The target is a group III truncated hemoglobin from Chitiniphilus.

Target sequence: MSSLAYAIGIDRIMAVIDDFIDVASQHPVMIALISRAPAATPWRQRLLAFWYAALDGESYRLAARNDEASLFNLVGSSEWRTLDEVLRGAIERNLPPYLARQWDRRLDSIGESIPG

Starting nanobody, numbered sequentially along the chain: QVQLVESGGGPVEAGGSLRLSCAASGRTFGIRRMAWFRQAPGKEREFLSVLNLRFSVTSIADSVKGRFTMSRDPAKITVYLQMNGLKPEDTAVYYCAAVKIPEGFLLRLPEDYDDWGQGTQVTVSS

The predicted pose of the binder on its target:
Amino acid sequence: MSSLAYAIGIDRIMAVIDDFIDVASQHPVMIALISRAPAATPWRQRLLAFWYAALDGESYRLAARNDEASLFNLVGSSEWRTLDEVLRGAIERNLPPYLARQWDRRLDSIGESIPG
Amino acid sequence: QVQLVESGGGPVEAGGSLRLSCAASGRTFGIRRMAWFRQAPGKEREFLSVLNLRFSVTSIADSVKGRFTMSRDPAKITVYLQMNGLKPEDTAVYYCAAVKIPEGFLLRLPEDYDDWGQGTQVTVSS
Repeated sequence: MSSLAYAIGIDRIMAVIDDFIDVASQHPVMIALISRAPAATPWRQRLLAFWYAALDGESYRLAARNDEASLFNLVGSSEWRTLDEVLRGAIERNLPPYLARQWDRRLDSIGESIPG
Repeated sequence: QVQLVESGGGPVEAGGSLRLSCAASGRTFGIRRMAWFRQAPGKEREFLSVLNLRFSVTSIADSVKGRFTMSRDPAKITVYLQMNGLKPEDTAVYYCAAVKIPEGFLLRLPEDYDDWGQGTQVTVSS
């Protein structure tokens, strides 16, 4: 049984993350959110670790618990909507539609379980 | 692999203006951010401004907001720092920096950048 992480592949996961960082780094709502975290936070590595685990079928909460400065710990429900939109854009730009829909569904599931 | 060359520094009287340039050459493919820092004698390098090359959008440090403006040449990988209302406190070596793979969002620390120029001296007299 292959995981979604394996089907997408690490290079494409990294492309989504790099695109997300580019867009979020100049988005006013995302800048305000990101500024709550320590300036030296290695977001690329943390996002990769989180999403690889979440796409590999592991619990996103386990990955987030291992990351004290995780984006999910800093986001309320209104900011989550903006993060979700920016991330979906990056997913859809970097993946074929079949794989993008599967990642989008995983993101739907995560959004439903994050306390608002 | 990336060569950054700053120019445009020099002596200037208080209240004056300078425009610094930084030209990138060599293996410039994939540069995603370019930034300006400065270092006054006895102090650590201070972040001034960063430009996102994909969107041509800049962010500037609060300490110089309203006086300094970062911009780019649309035709080449060259960035500028326009400095107005210069004060003796602005006396420093000004550095250009670049990075291909940002590890974070804000990129305000020297450690966020892989490539650096040798700097250009700005000296503001009273």

All structures and effects described here are computed predictions, not measurements.

The first mutant changes the binder's arginine 32 to glutamine and phenylalanine 55 to proline, and is predicted to bind far more weakly than the starting template. Arg32 in CDR1 forms a salt bridge with target Asp18, while Phe55 in CDR2 rests against target Asp22, Val23 and Gln26. The mutations remove a charge and an aromatic ring together, and no reliable pose remains to separate their effects.

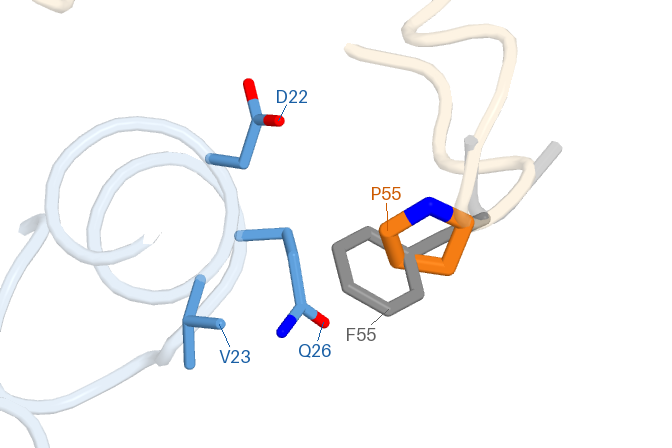
Phenylalanine 55 to proline, overlaid on the template's pose near target Asp22, Val23 and Gln26, with the old side chain gray, the new one orange and target residues blue. In every panel, a dashed line is a polar contact in that particular model; the discussion ignores those that don't recur across predictions.

Changing phenylalanine 105 to methionine in CDR3 makes predicted binding stronger. The ring sits in a largely hydrophobic pocket of target Phe20, Ile21, Ala24, Ser25, Ile34, Trp43 and Leu47. Methionine keeps these contacts except for Ser25 and Leu47. A flexible nonpolar chain may settle comfortably here, though the contacts alone do not explain the gain. This mutant becomes the template.

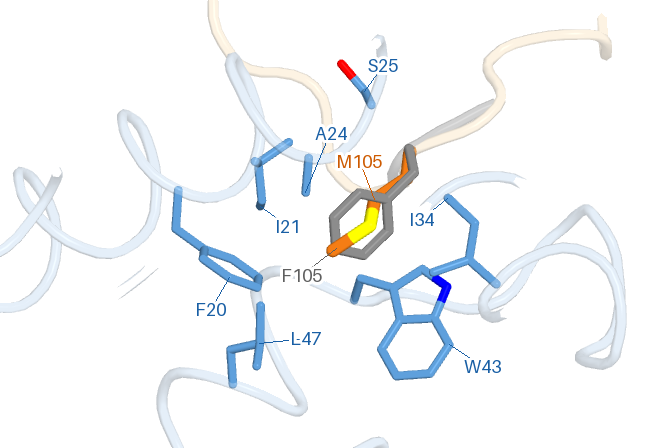
Phenylalanine 105 to methionine among target Phe20, Ile21, Ala24, Ser25, Ile34, Trp43 and Leu47.

With arginine 54 to tyrosine, glutamate 103 to serine and methionine 105 to phenylalanine, predicted binding is much weaker. Binder Arg54 pairs with target Asp19 and Asp22, and binder Glu103 with target Arg44. Neither replacement can form a salt bridge, and the complex has no dependable pose. Since the starting design accommodates Phe105, the other two mutations are the likelier causes.

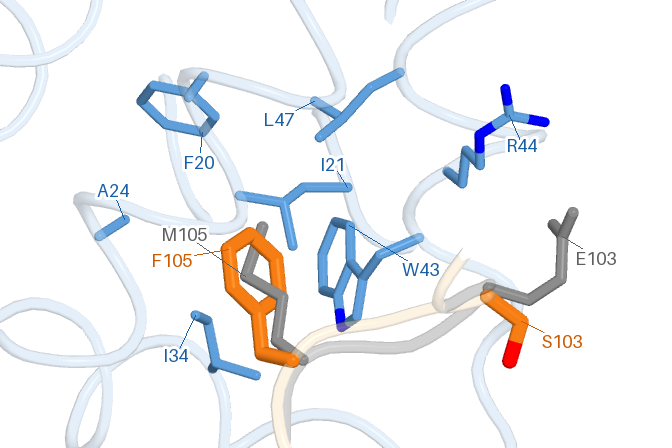
Methionine 105 to phenylalanine and glutamate 103 to serine, with target Phe20, Ile21, Ile34, Trp43 and Arg44.

A mutant carrying isoleucine 101 to glutamate and methionine 105 to histidine is predicted to bind far worse. In the template's CDR3, Ile101 lies against target Arg44 and Met105 occupies the hydrophobic pocket. Glutamate could in principle pair with the arginine, but no convincing pose emerges. Burying a polar histidine may be costly, as may losing the isoleucine's packing.

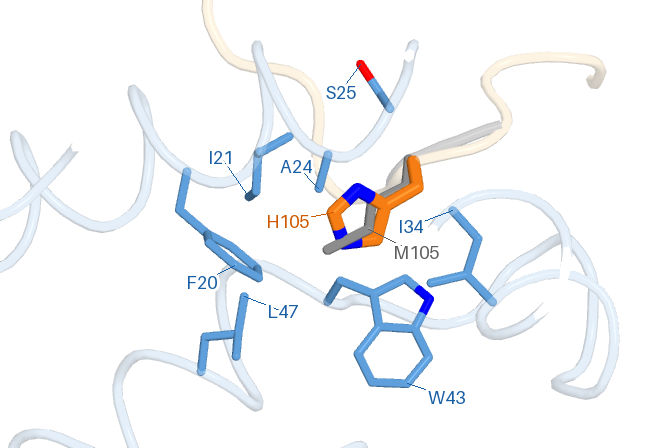
Methionine 105 to histidine, overlaid on the template's pose among target Phe20, Ile21, Ile34 and Trp43.

Leucine 106 to threonine with leucine 109 to asparagine greatly weakens predicted binding. These CDR3 leucines cover nonpolar surface: Leu106 meets target Ile34, and Leu109 meets Ala39 and Ala40 in a target loop. The more polar replacements probably cover it poorly, although the pose is too uncertain to show which matters more.

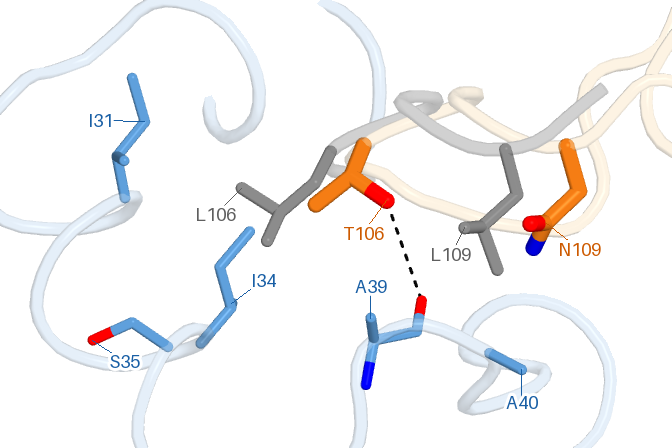
Leucine 106 to threonine and leucine 109 to asparagine near target Ile34, Ser35, Ala39 and Ala40.

Mutating glycine 104 to tyrosine gives a design predicted to bind much more weakly, with no well-defined pose. The CDR3 glycine only grazes target Ile21, Thr41 and Trp43, but slight contact need not mean spare room. A large ring probably crowds this spot or disturbs the loop that places binder Met105 in its pocket.

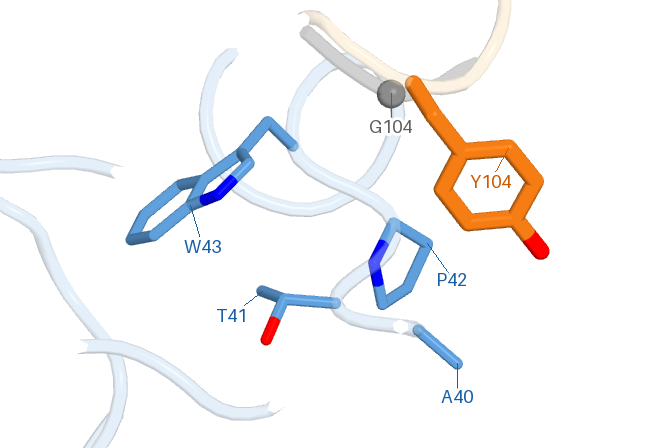
Glycine 104 to tyrosine beside target Ala40, Thr41, Pro42 and Trp43.

With glycine 104 to glutamine, the mutant is predicted to bind worse. Unlike glycine, glutamine hydrogen bonds to the backbone of target Ala40 and packs against Ala40 and Thr41. Binder Leu106 also gains target Ser35, but binder Met105 loses target Ala24. The long side chain may earn its new contacts by shifting the loop, at some cost to the fit in the pocket.

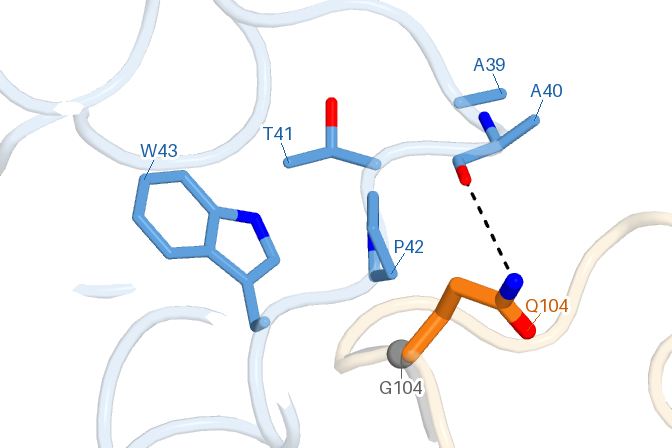
Glycine 104 to glutamine beside target Ala39, Ala40, Thr41 and Trp43.

Asparagine 52 to lysine, phenylalanine 55 to asparagine and proline 102 to tyrosine together leave predicted binding far weaker. In the template, CDR2's Asn52 hydrogen bonds to the backbone of target Asp22, Phe55 covers target Asp22 and Val23, and CDR3's Pro102 lightly brushes target Ile21 and Arg44. The mutant changes a short hydrogen-bonding group, a ring and a loop restraint at once, and without a trustworthy pose none can be singled out.

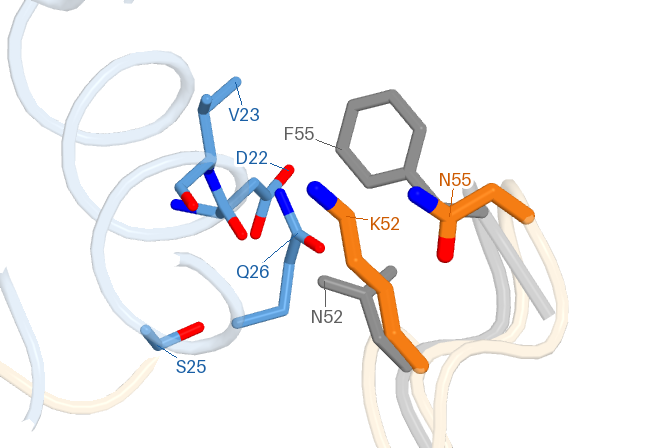
Asparagine 52 to lysine and phenylalanine 55 to asparagine, overlaid on the template's pose near target Asp22, Val23, Ser25 and Gln26.

The pairing of asparagine 52 to arginine and methionine 105 to asparagine is predicted to bind far worse. No reliable complex is modelled. Arginine may be too long to reproduce the binder's hydrogen bond to the backbone of target Asp22, while asparagine offers a short polar group to the pocket that methionine fills with a nonpolar chain.

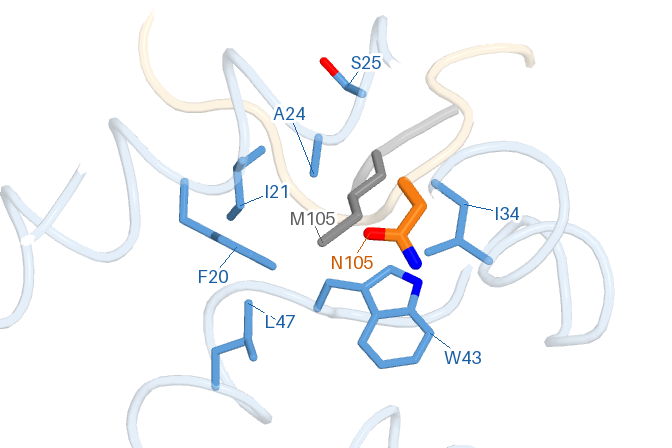
Methionine 105 to asparagine, overlaid on the template's pose among target Phe20, Ile21, Ile34 and Trp43.

Predicted binding is much weaker for arginine 54 to tyrosine, glutamate 103 to glutamine and leucine 109 to tyrosine. This mutant gives up the side chains that pair with target Asp19, Asp22 and Arg44, and enlarges the one resting on target Ala39 and Ala40. Its placement is uncertain. Both mutants with Tyr54 fare badly, which hints that the binder's arginine matters, but both also alter position 103.

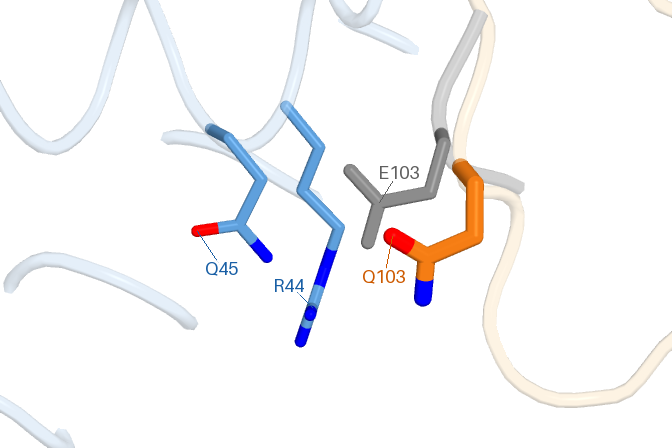
Glutamate 103 to glutamine near target Arg44 and Gln45.

Combining isoleucine 101 to valine, leucine 106 to glutamate and leucine 109 to glutamate yields a mutant predicted to bind far more weakly, with no settled pose. Valine only shortens the side chain against target Arg44. The glutamates seem the likelier problem, since they put negative charges where leucines cover target Ile34, Ala39 and Ala40, none of which offers a countercharge.

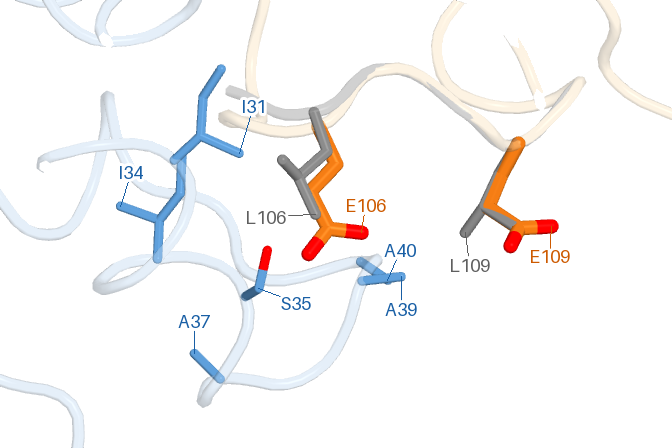
Leucine 106 to glutamate and leucine 109 to glutamate, overlaid on the template's pose near target Ile34, Ala39 and Ala40.

When arginine 33 to tyrosine accompanies leucine 109 to phenylalanine, predicted binding is far weaker. CDR1's Arg33 makes a salt bridge to target Asp22 and a hydrogen bond to target Ser25, and tyrosine lacks its charge. Phenylalanine stays nonpolar but may be too bulky against target Ala39 and Ala40. No credible pose is available to distinguish these explanations.

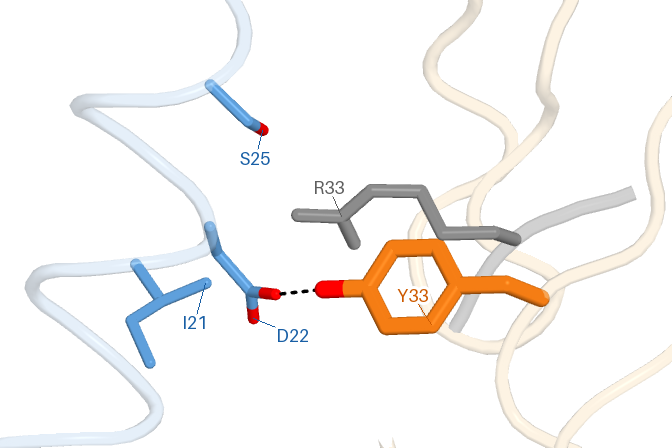
Arginine 33 to tyrosine near target Ile21, Asp22 and Ser25.

The single mutation phenylalanine 55 to lysine is predicted to bind much worse. Lysine keeps the contact with target Asp22 and adds a salt bridge to Asp19, but leaves Val23 and approaches the target's positively charged Arg93. Binder Arg32 loses its contacts with target Asp18 and Asp22, and binder Arg33 its hydrogen bond to target Ser25. New packing of binder Met105 on target Ser25, and binder Leu106 on target Ile31, does not compensate. The ring probably helps seat the surrounding polar network, consistent with the earlier proline and asparagine mutants.

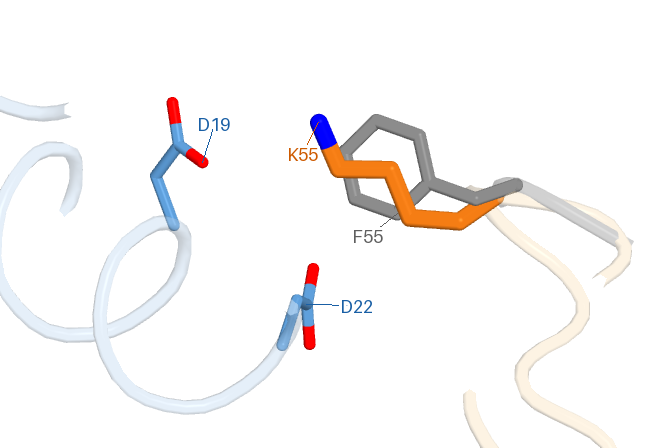
Phenylalanine 55 to lysine near target Asp19 and Asp22, with the old binder overlaid on the new pose.

A mutant with leucine 53 to methionine, valine 57 to threonine and glutamate 103 to lysine is predicted to bind more tightly. In CDR2, position 53 has no consistent target contact before or after, and Thr57 meets target Gln26 as valine does. Lys103 gives up the packing and salt bridge with target Arg44 but keeps the backbone-to-backbone hydrogen bonds to Trp43 and Arg44. Binder Arg32 loses its packing on target Asp18. These contacts do not explain the gain, but they suggest that the salt bridge at 103 is dispensable. All three mutations enter the template.

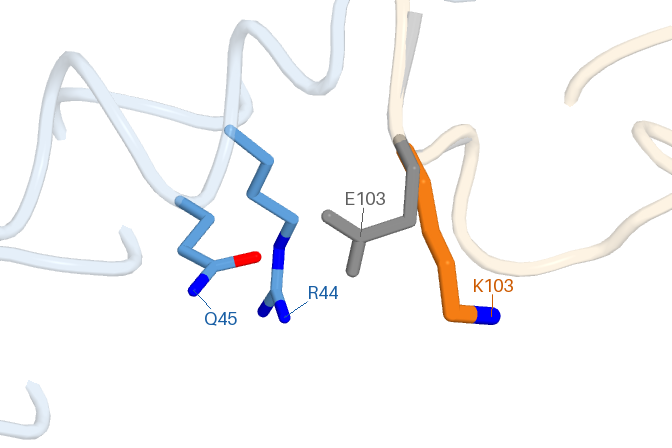
Glutamate 103 to lysine near target Arg44 and Gln45.

Glycine 104 to asparagine together with methionine 105 to phenylalanine is predicted to bind better. Asn104 packs against target Trp43, which glycine only skims. Phe105 keeps the methionine's pocket contacts and reaches target Leu47, while binder Asn52 gains a hydrogen bond to target Ser25. Asparagine may be compact enough to fit where glutamine and tyrosine do not. Because methionine beats phenylalanine in the starting design, the preference at 105 may depend on its neighbours, though neither mutation is isolated here. The pair is carried into the template.

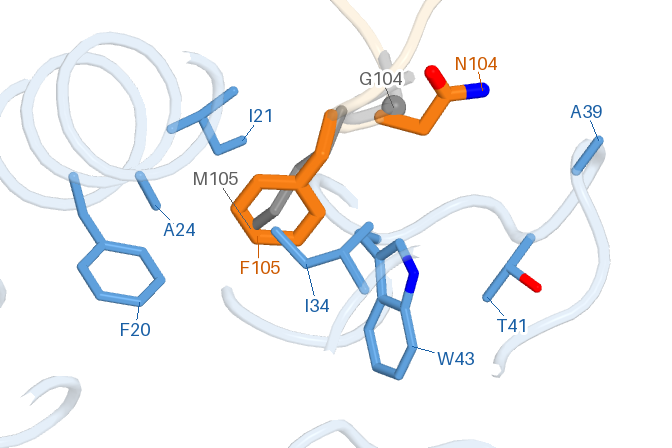
Methionine 105 to phenylalanine and glycine 104 to asparagine, with target Phe20, Ile21, Ile34, Thr41 and Trp43.

Proline 102 to valine with leucine 106 to histidine makes predicted binding much weaker. Val102 packs on target Ile21, which proline scarcely reaches, His106 keeps target Ile34 while trading Ser35 for Ala39, and binder Thr57 picks up contact with target Gln26. However, binder Asn104 loses target Trp43, and binder Phe105 loses target Phe20 and Leu47. The mutations appear to unseat CDR3 from the pocket, and the template stays unchanged.

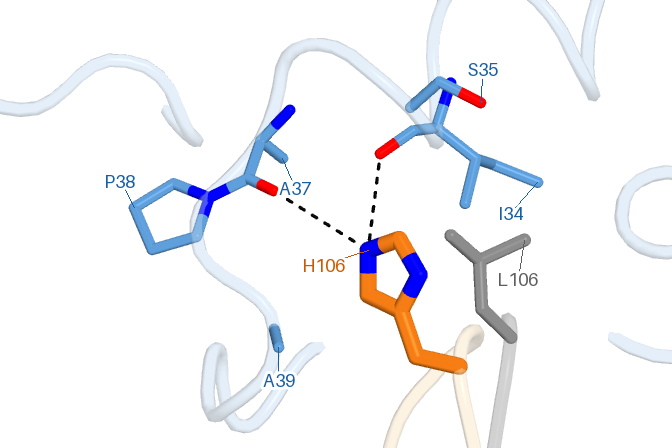
Leucine 106 to histidine near target Ile34, Ser35 and Ala39.

The best design overall carries leucine 53 to methionine, valine 57 to threonine, glutamate 103 to lysine and glycine 104 to asparagine, with the original Phe105 restored. It is predicted to bind far more tightly than the starting nanobody, and its interface is modelled with confidence.

Final sequence: QVQLVESGGGPVEAGGSLRLSCAASGRTFGIRRMAWFRQAPGKEREFLSVLNMRFSTTSIADSVKGRFTMSRDPAKITVYLQMNGLKPEDTAVYYCAAVKIPKNFLLRLPEDYDDWGQGTQVTVSS

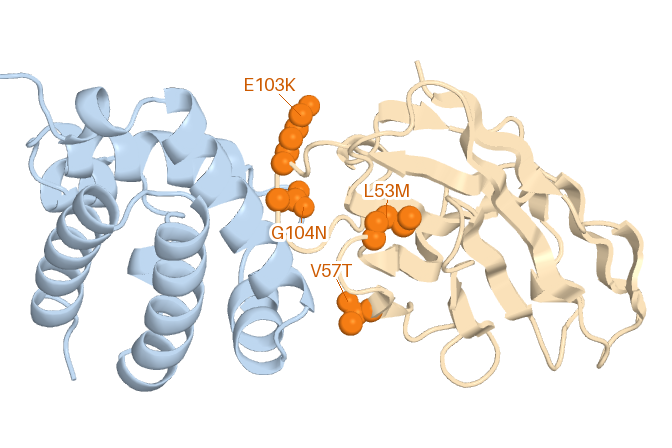
The whole final complex, with the target pale blue, the binder pale orange and side chains that differ from the start as orange spheres.

The predictions favor a binder that holds two regions of this target. On the acidic helix face, binder Arg32, Arg33 and Arg54 converge on target Asp22, with Arg54 also reaching Asp19. The short, polar Asn52 supplies hydrogen bonds, and Phe55 covers target Asp22, Val23 and Gln26. The evidence for keeping that ring is direct, whereas the arginines and Asn52 are only changed in combinations.

In the pocket bounded by target Phe20, Ile21, Ala24, Ile34, Trp43 and Leu47, the predictions favor phenylalanine or methionine at binder position 105, supported by leucines at 106 and 109 and by Ile101 against target Arg44. Position 103 seems to matter chiefly through its backbone hydrogen bonds, and 104 suits a compact residue such as asparagine or glycine. The predictions disfavor long or bulky side chains at 104, lysine at 55, and combinations that put polar groups at 105, 106 or 109. An added hydrogen bond or salt bridge is not expected to help when it costs the contacts that already seat the binder.